A nanobody against the N-terminal helix of Hfq

A glutamine offers its polar side chain among the leucines, methionine and phenylalanine of a helix near the N terminus of Hfq, a bacterial RNA-binding protein. This helix and its surroundings formed the site for a 117-residue nanobody, the binder, which was varied by substitution. All structures and effects on binding described here were computed, and none was measured.

The target sequence was: MGKAINLQDMFLNQVRKEGIGVTIYLMNSVQLRGLVRGFDAFTVLLDTPGKPTQLVYKHAVASIVPSRPIGGGRGHDEHPEEHQTEE

The starting binder was: QVQLVESGGGLVQAGDSLRLSCAASGRTSSIIVMGWFRQAPGKERERVASILMSGGITDYADSVKGRFTISRDNAKRTLYLQMNTLKPEDTAVYYCAALVGFSRYYWGQGTQVTVSS

The predicted pose of the binder on its target:
């Protein structure tokens, strides 16, 4: 159920396009910070200055928090919303 | 936990308009993307439209561009799909979906839209 273009890819593509840094919170509570370099159906490539590019499996990710609001650049008005997790 | 309830489906004639609503409740502040999907008999479920909760950026399937508009009302915690110039091929069960955090999907029960010629 639910394939082809999914909601995860919409989010990932936008942070990649805007060059917005992210914090990736893994299921095991490890935090990774960097820029999304690319992604496919199963993985995300995370690029952290001064470190090798990390391949992160989507299934290991609990949440991704952008460092600033998405919706900058030439595409859209900023749509302010608190960046809180309810988890 | 997030709950999604769709409404507004029905039987209409080709050329008519219809607005679907999706009421969101529960812990909605961690939703990062919402969208509308549809599934016609014998076909796979497809994304119709989606919206980023931050910035309000939207994306549409090619088959509905220019006819459908996704929008939301944060105060009412409601997602909308305005469907104009409906065609028989738009006939499907329409589902509201929300992505929380990055890995947790929530789905509504679906609402039937039937477009007769």
């Amino acid at each position: 159920m639910g394939k082809a273009i999914n909601l995860q890819d919409m989010f990932l593509n936008q942070v990649r396009k805007e060059g917005i840094g992210v914090t990736i919170y893994l299921m095991n509570s490890v935090q990774l910070r960097g820029l999304v370099r690319g992604f496919d159906a199963f993985t995300v490539l995370l690029d952290t200055p001064g470190k090798p590019t990390q391949l992160v499996y989507k299934h290991a990710v609990a949440s991704i928090v952008p460092s600033r609001p998405i919706g900058g650049g030439r595409g859209h008005d900023e749509h302010p919303e608190e960046h809180q997790t309810e988890e | 936990q997030v709950q999604l309830v769709e409404s507004g489906g029905g039987l209409v004639q080709a050329g008519d308009s219809l607005r679907l609503s999706c009421a969101a409740s529960g812990r909605t502040s961690s939703i990062i993307v919402m969208g509308w999907f549809r599934q016609a008999p014998g076909k796979e479920r497809e994304r119709v439209a989606s919206i980023l909760m931050s910035g309000g950026i939207t994306d549409y399937a090619d088959s509905v561009k220019g006819r459908f508009t996704i929008s939301r009302d944060n105060a009412k915690r409601t997602l909308y799909l305005q469907m104009n110039t409906l065609k028989p091929e738009d006939t499907a069960v329409y589902y509201c979906a929300a992505l929380v955090g990055f890995s947790r999907y929530y789905w509504g029960q679906g609402t039937q839209v039937t477009v007769s010629s």

Residues are numbered sequentially along each chain, without an antibody numbering scheme. At the start, the binder's CDR3 loop lay around that glutamine, the target's Gln8, while CDR1 met the target's Phe11 and CDR2 reached from Met10 and Gln14 to the loop at Ile70. Each variant was made from the running best and compared with it.

The first variant carried lysine in place of Ile57 and methionine in place of Phe102, and its predicted hold on the target was tighter. In CDR2, Lys57 lay against the target's Gln14 as isoleucine had. In CDR3, Met102 kept the backbone hydrogen bond to the target's Gln8 and the packing on Leu12, Lys58 and Val61, but gave up Phe11, Ser63 and Ile64. The pose shifted, costing the binder's Ser103 a hydrogen bond while bringing its Ile32 onto the target's Ile64 and its Leu52 and Ser54 onto Ile70. A slimmer side chain at 102 may have let the binder settle, although neither substitution was tested alone. This variant became the running best.

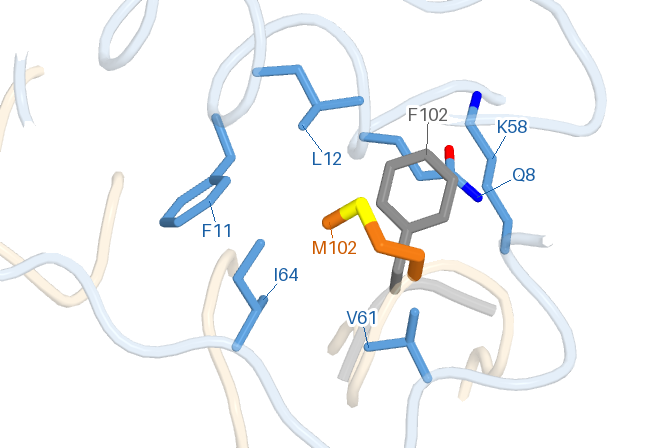
Methionine (orange) in place of Phe102 (gray), with the old binder laid onto the new pose and the target's Gln8, Phe11, Leu12, Lys58, Val61 and Ile64 in blue. Throughout, dashed lines are the polar contacts of just the one model drawn; only those that persist from model to model count as bonds in the text.

With arginine in place of Thr28 and isoleucine in place of Leu99, the binder was predicted to engage the target far less strongly. Position 28 in CDR1 made no lasting contact in either form. In CDR3, Leu99 had covered the target's Leu7 and Gln8, whereas isoleucine reached only Leu7, and the binder's Tyr105 slipped off Leu7 as the pose moved. Isoleucine branches closer to the backbone, which may fit this helix poorly. Both substitutions were dropped.

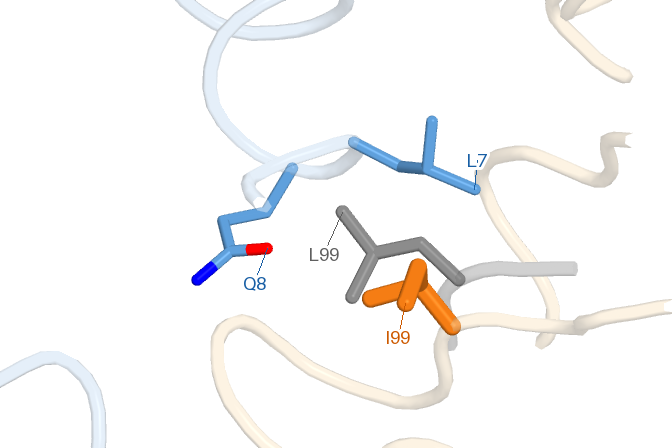
Isoleucine in place of Leu99, beside the target's Leu7 and Gln8.

For leucine in place of Met102 with lysine in place of Arg104, the computed verdict on binding was favorable. Leu102 kept the backbone hydrogen bond to the target's Gln8, though it no longer packed on that residue, and added Ile64 to Leu12, Lys58 and Val61. Its compact, nonpolar side chain plausibly suited this largely hydrophobic hollow. Arg104 had only grazed the target's Met27, and lysine found no regular partner, so its contribution was unclear. Both substitutions were carried forward in the new running best.

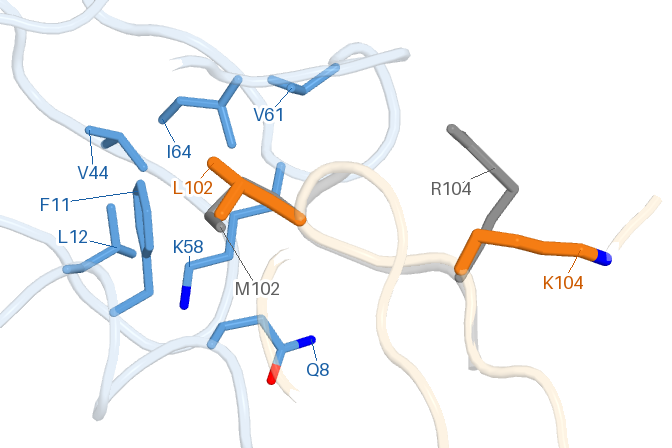
Leucine in place of Met102 and lysine in place of Arg104, with the target's Gln8, Leu12, Lys58, Val61 and Ile64.

According to the structural model, aspartate in place of Ile32 with tyrosine in place of Ser50 greatly decreased binding. The binder could no longer be placed with confidence. Ile32 had rested on the target's Phe11 and Ile64, unpromising neighbors for a charge, while Ser50 in CDR2 had just brushed Leu7 and Met10, where a ring may not have had room. The running best was kept.

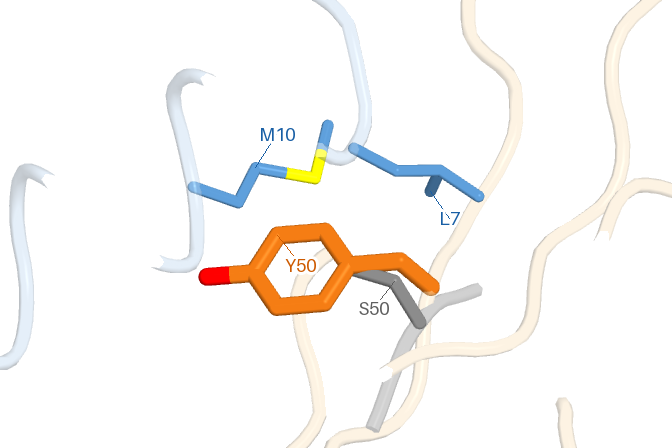
Tyrosine in place of Ser50, near the target's Leu7 and Met10.

On the next prediction, methionine in place of Ser30 with arginine in place of Tyr105 made binding weaker. Met30 in CDR1 firmed up a glancing contact with the target's Ser63. Tyr105 in CDR3 had by now been packing on the target's Ile5, Leu7 and Gln8, and hydrogen bonding to Gln8 and the Leu7 backbone. Arginine kept the Ile5 contact and the bond to Gln8 but lost Leu7, which probably outweighed any gain. The variant was set aside.

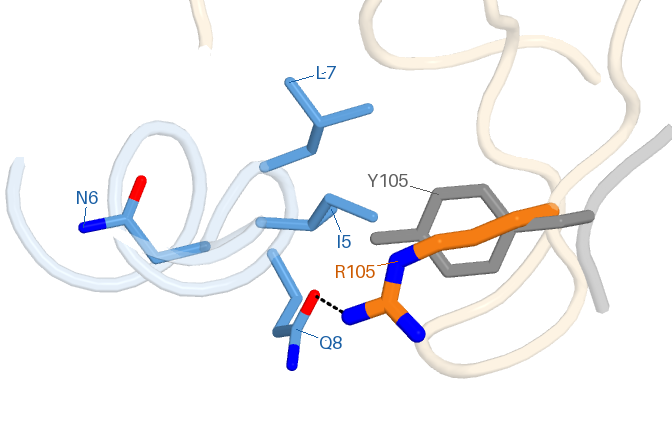
Arginine in place of Tyr105, with the target's Ile5, Asn6, Leu7 and Gln8.

Lysine in place of Leu52 was then combined with isoleucine in place of Leu99, and the modelled hold was looser. Leu52 in CDR2 had bridged the target's Met10, Phe11, Gln14 and Ile70, a mostly nonpolar patch likely to disfavor a charge. The binder took a different pose altogether, with Lys52 on the target's Phe42 and Ile99 on Leu55 and Tyr57, away from Leu7 and Gln8. Neither substitution was retained.

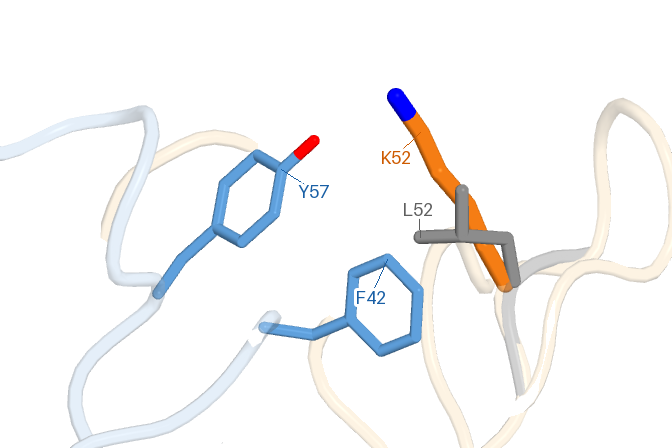
Lysine in place of Leu52, with the old binder laid onto the new pose and the target's Phe42 and Tyr57 drawn.

The variant with methionine in place of Val100 and serine in place of Tyr105 was predicted to bind much less strongly than the running best. Position 100 in CDR3 only skimmed the target's Ala62, before and after. Serine, presumably too short to stand in for the ring, merely grazed the target's Ala4, and the binder's framework residue Phe37 left Ile5 as the pose shifted. The running best stood.

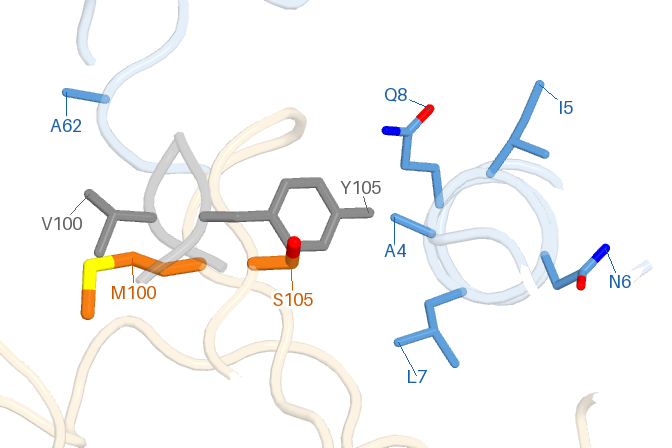
Serine in place of Tyr105 and methionine in place of Val100, with the target's Ala4 to Gln8 and Ala62.

For lysine in place of Ser54 with isoleucine in place of Leu102, the predicted verdict was strongly unfavorable, and no reliable pose emerged. Ser54 in CDR2 had packed on the target's Ile70 and hydrogen bonded to its backbone, a close fit that a long, charged side chain could disturb. Isoleucine might equally have had the wrong shape for the hollow at the target's Leu12 and Val61. Both were discarded.

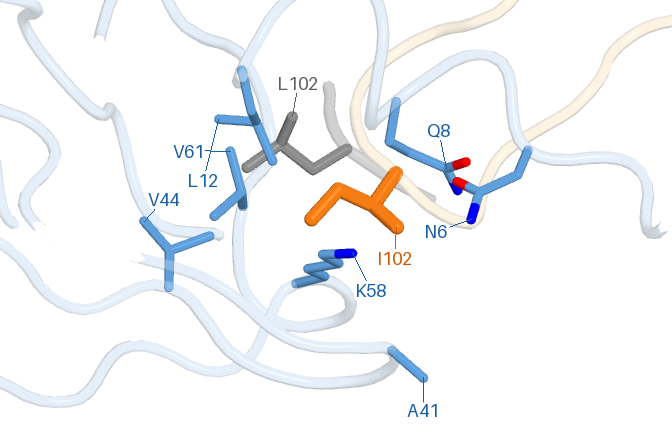
Isoleucine in place of Leu102, with the variant laid onto the earlier pose near the target's Gln8, Leu12, Lys58 and Val61.

In the model, tyrosine in place of Ser54 with phenylalanine in place of Tyr105 decreased binding. Tyr54 packed on the target's Pro66 and Ile70 and bonded to Ile70 through its own backbone. Phe105 stayed on the target's Leu7 and Gln8 but exchanged Ile5 for Ala4 and made neither of tyrosine's hydrogen bonds, suggesting that the hydroxyl mattered. In the shifted pose the binder's Ser103 gained a bond to the target's Lys58 backbone, but the variant was not kept.

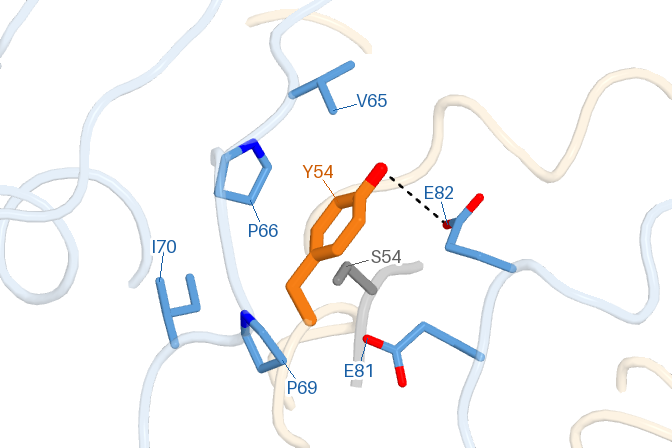
Tyrosine in place of Ser54, with the target's Val65, Pro66, Pro69 and Ile70.

Methionine in place of Ser54 with alanine in place of Thr58 was also expected to make binding weaker. Met54 lay on the target's Pro66 and lost both the packing and the hydrogen bond at Ile70, while the binder's position 58 in CDR2 still scarcely reached Met10. The pose moved and brought the binder's Lys57 near the target's Lys17, where like charges may have added a penalty. The running best was unchanged.

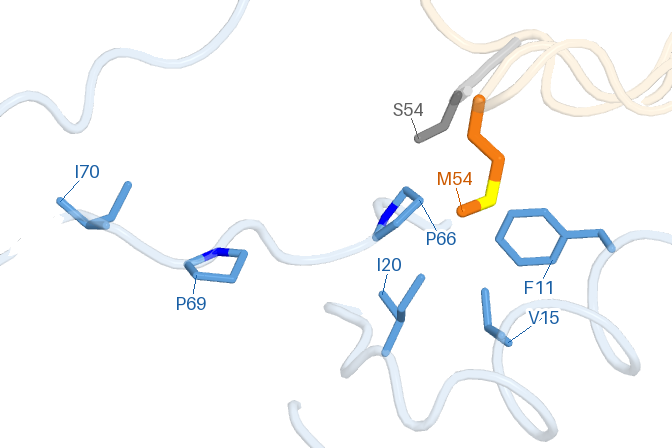
Methionine in place of Ser54, with the target's Ile20, Pro66, Pro69 and Ile70.

Another variant had glycine in place of Ser30 and glutamate in place of Tyr105. Its computed hold was far looser, and its pose uncertain. Ser30 had made only slight contact with the target's Ser63, so the likelier cause was a carboxylate where the ring had covered Ile5 and Leu7, although glycine could also have loosened CDR1. It was dropped.

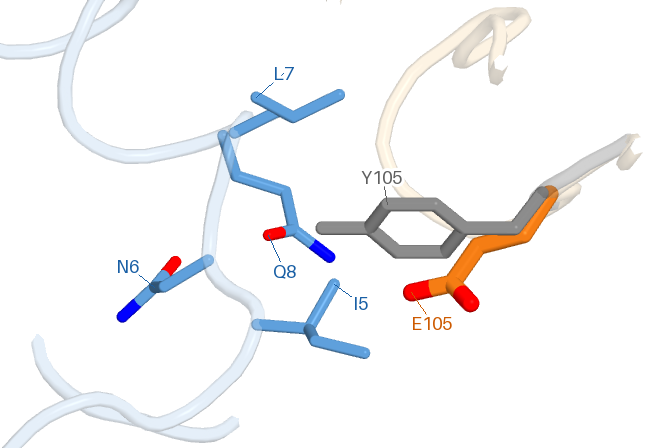
Glutamate in place of Tyr105, with the variant laid onto the earlier pose beside the target's Ile5 to Gln8.

With leucine in place of Ser54 and isoleucine in place of Tyr105, the binder was predicted to engage far less strongly. Leu54 packed on the target's Pro66, Pro69 and Ile70 without serine's hydrogen bond. Ile105 left the target's Leu7 and Gln8 for Lys3 and Ala4, and the binder's Leu52 and Lys57 lost Ile70 and Gln14, respectively. Nonpolar contact apparently could not replace the hydrogen-bonded fit, and neither substitution was kept.

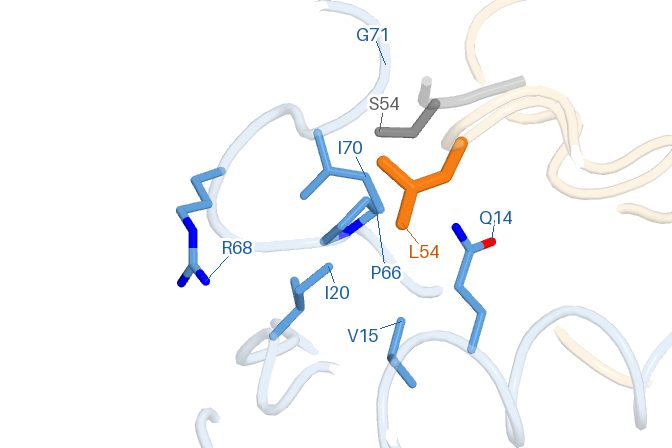
Leucine in place of Ser54, with the target's Ile20, Pro66, Arg68 and Ile70.

When leucine in place of Ser54 was paired with methionine in place of Tyr105, the modelled verdict was again strongly unfavorable. In a shifted pose, Leu54 met the target's Ile20, Pro66 and Pro69 in exchange for Ile70. Flexible Met105 reached the target's Lys3, Ala4 and Leu7, but lost Ile5, Gln8 and the hydrogen bonds. Polar anchors had once more been traded for packing, and the running best remained.

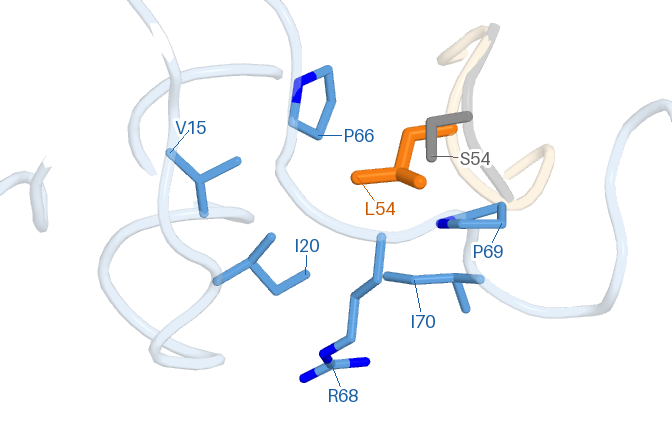
Leucine in place of Ser54, with the old binder laid onto the new pose near the target's Ile20, Pro66, Pro69 and Ile70.

According to the model, threonine in place of Val33 with proline in place of Ser103 sharply decreased binding, leaving no dependable pose. Val33 in CDR1 had packed on the target's Leu7, and Ser103 in CDR3 on Lys58. Threonine brought a hydroxyl to a nonpolar contact, and proline may have constrained the backbone next to the binder's Leu102. Their effects could not be separated, and both were abandoned.

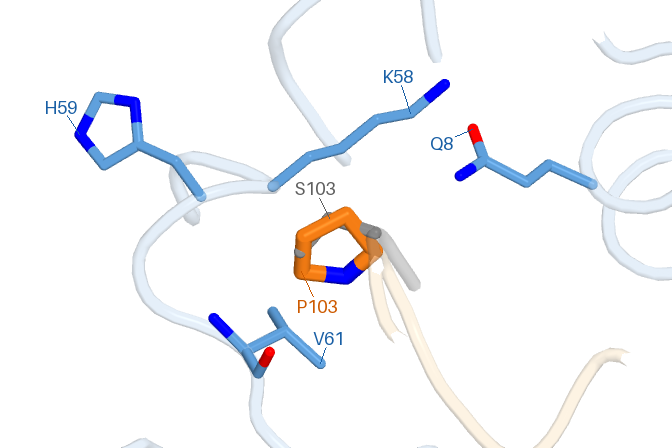
Proline in place of Ser103, near the target's Gln8, Lys58, His59 and Val61.

Asparagine in place of Leu99 with valine in place of Ser103 would, on this prediction, make binding much weaker. The binder docked differently, with Asn99 hydrogen bonded to the target's Ser63 and Val103 moved from Lys58 onto Leu7, Gln8 and Phe11. This suggested that leucine's fit against the helix had helped to set the orientation of CDR3. The variant was not pursued.

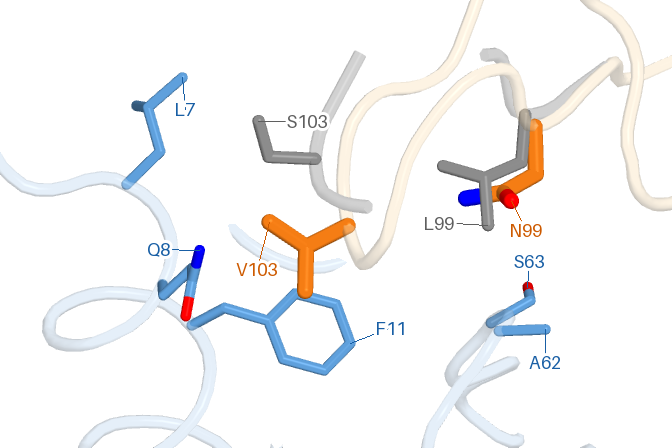
Valine in place of Ser103 and asparagine in place of Leu99, with the old binder laid onto the new pose and the target's Leu7, Gln8, Phe11 and Ser63 drawn.

The next change was asparagine in place of Ser54 with serine in place of Thr58, and the predicted hold was far looser. Asn54 kept the packing and hydrogen bond at the target's Ile70 and added Pro66 and Pro69, while Ser58 grazed Met10 as threonine had. These contacts did not explain the loss. The running best was retained.

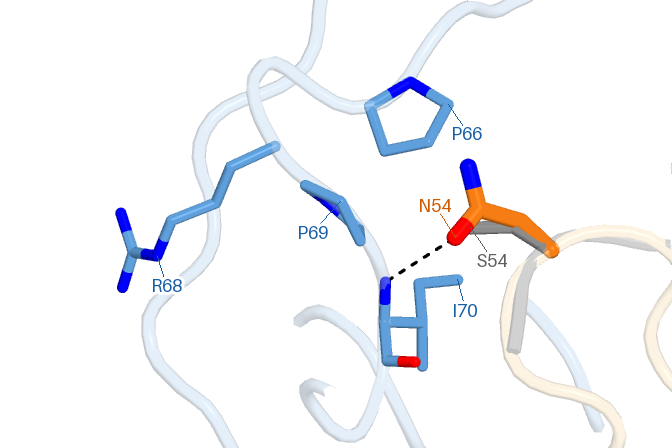
Asparagine in place of Ser54, with the target's Pro66, Arg68, Pro69 and Ile70.

The variant with arginine in place of Gly101 and phenylalanine in place of Tyr105 was computed to engage much less strongly. Gly101 in CDR3 had lain lightly along the target's Val61 to Ile64, whereas arginine packed on Met27 and Ala62 in a shifted pose. Phe105 again lost Ile5 and the hydrogen bonds. Bulk at 101 may have compounded the missing hydroxyl, and neither substitution went forward.

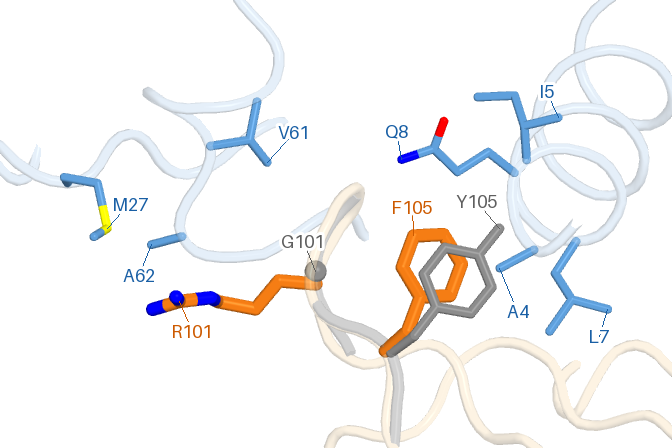
Phenylalanine in place of Tyr105 and arginine in place of Gly101, with the old binder laid onto the new pose and the target's Leu7, Gln8, Met27 and Ala62 drawn.

For asparagine in place of Ile32 with glutamate in place of Tyr105, the predicted verdict was strongly unfavorable. As with the earlier aspartate at 32 and glutamate at 105, no trustworthy pose was found. Polar groups had replaced the side chains covering the target's Phe11 and Ile64 at one position and Ile5 and Leu7 at the other, probably undermining both patches. The variant was discarded.

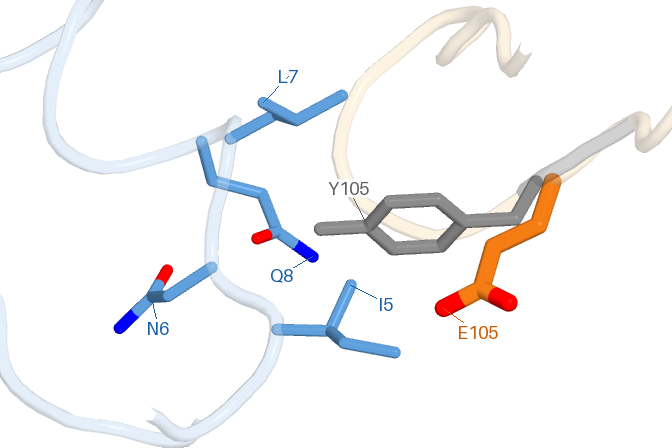
Glutamate in place of Tyr105, with the variant laid onto the earlier pose at the target's Ile5, Asn6, Leu7 and Gln8.

In the structural model, isoleucine in place of Gly55 with aspartate in place of Tyr105 greatly decreased binding. Gly55 in CDR2 had brushed the target's Ile70 and Gly72, while isoleucine packed on Pro66 and Ser67. Asp105 kept only the contact with the target's Leu7. As the pose shifted, the binder's Val33 lost Leu7 and its Leu52 lost Met10 and Ile70, which new contacts at Pro66 apparently did not offset. The running best stayed in place.

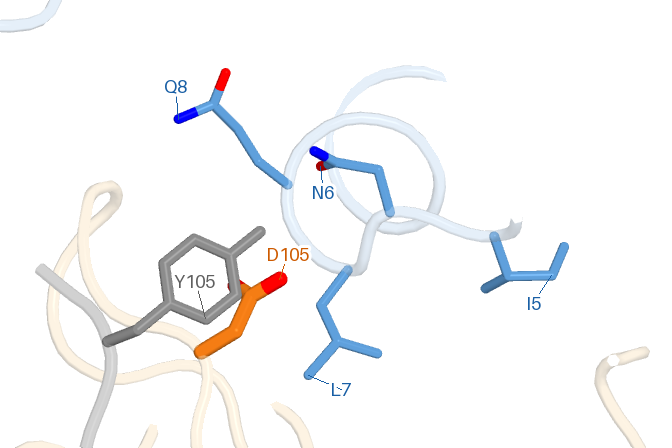
Aspartate in place of Tyr105, with the target's Ile5 to Gln8.

The best design overall was the third variant, with lysine in place of Ile57, leucine in place of Phe102 and lysine in place of Arg104. It was predicted to bind far better than the starting design, through a confidently modelled interface.

Its sequence was: QVQLVESGGGLVQAGDSLRLSCAASGRTSSIIVMGWFRQAPGKERERVASILMSGGKTDYADSVKGRFTISRDNAKRTLYLQMNTLKPEDTAVYYCAALVGLSKYYWGQGTQVTVSS

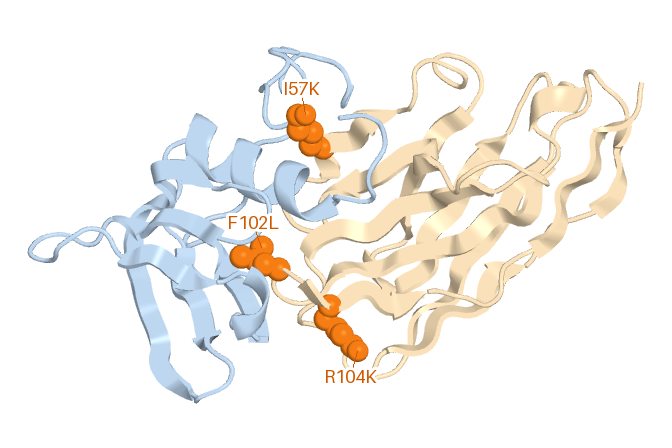
The final complex, with the target in pale blue, the binder in pale orange and the side chains that differ from the start as orange spheres.

Because substitutions always came in pairs, preferences at single positions remained inferences. The predictions favored a binder that covered the nonpolar face of the helix while hydrogen bonding to the target's Gln8. In CDR3, this meant tyrosine at 105, offering both a ring and a hydroxyl to Ile5, Leu7 and Gln8, leucine at 99 against Leu7 and Gln8, and leucine at 102 in the hollow formed by Leu12, Lys58, Val61 and Ile64. The binder's hydrophobic Ile32, Val33 and Leu52 covered the target's Phe11, Leu7 and Met10, with framework Phe37 and Trp107 on Ile5. At the edge, a small serine at 54 held the target's Ile70 backbone, and lysine at 57 was accommodated beside Gln14.

The predictions disfavored variants with polar or charged side chains at the binder's positions 32, 33, 52 and 99, isoleucine for leucine at 99 or 102, proline or valine at 103, added bulk at 50, 54, 55 or 101, and every replacement tried for Tyr105. Extra packing on the target's Pro66 or at its N terminus never came with better predicted binding.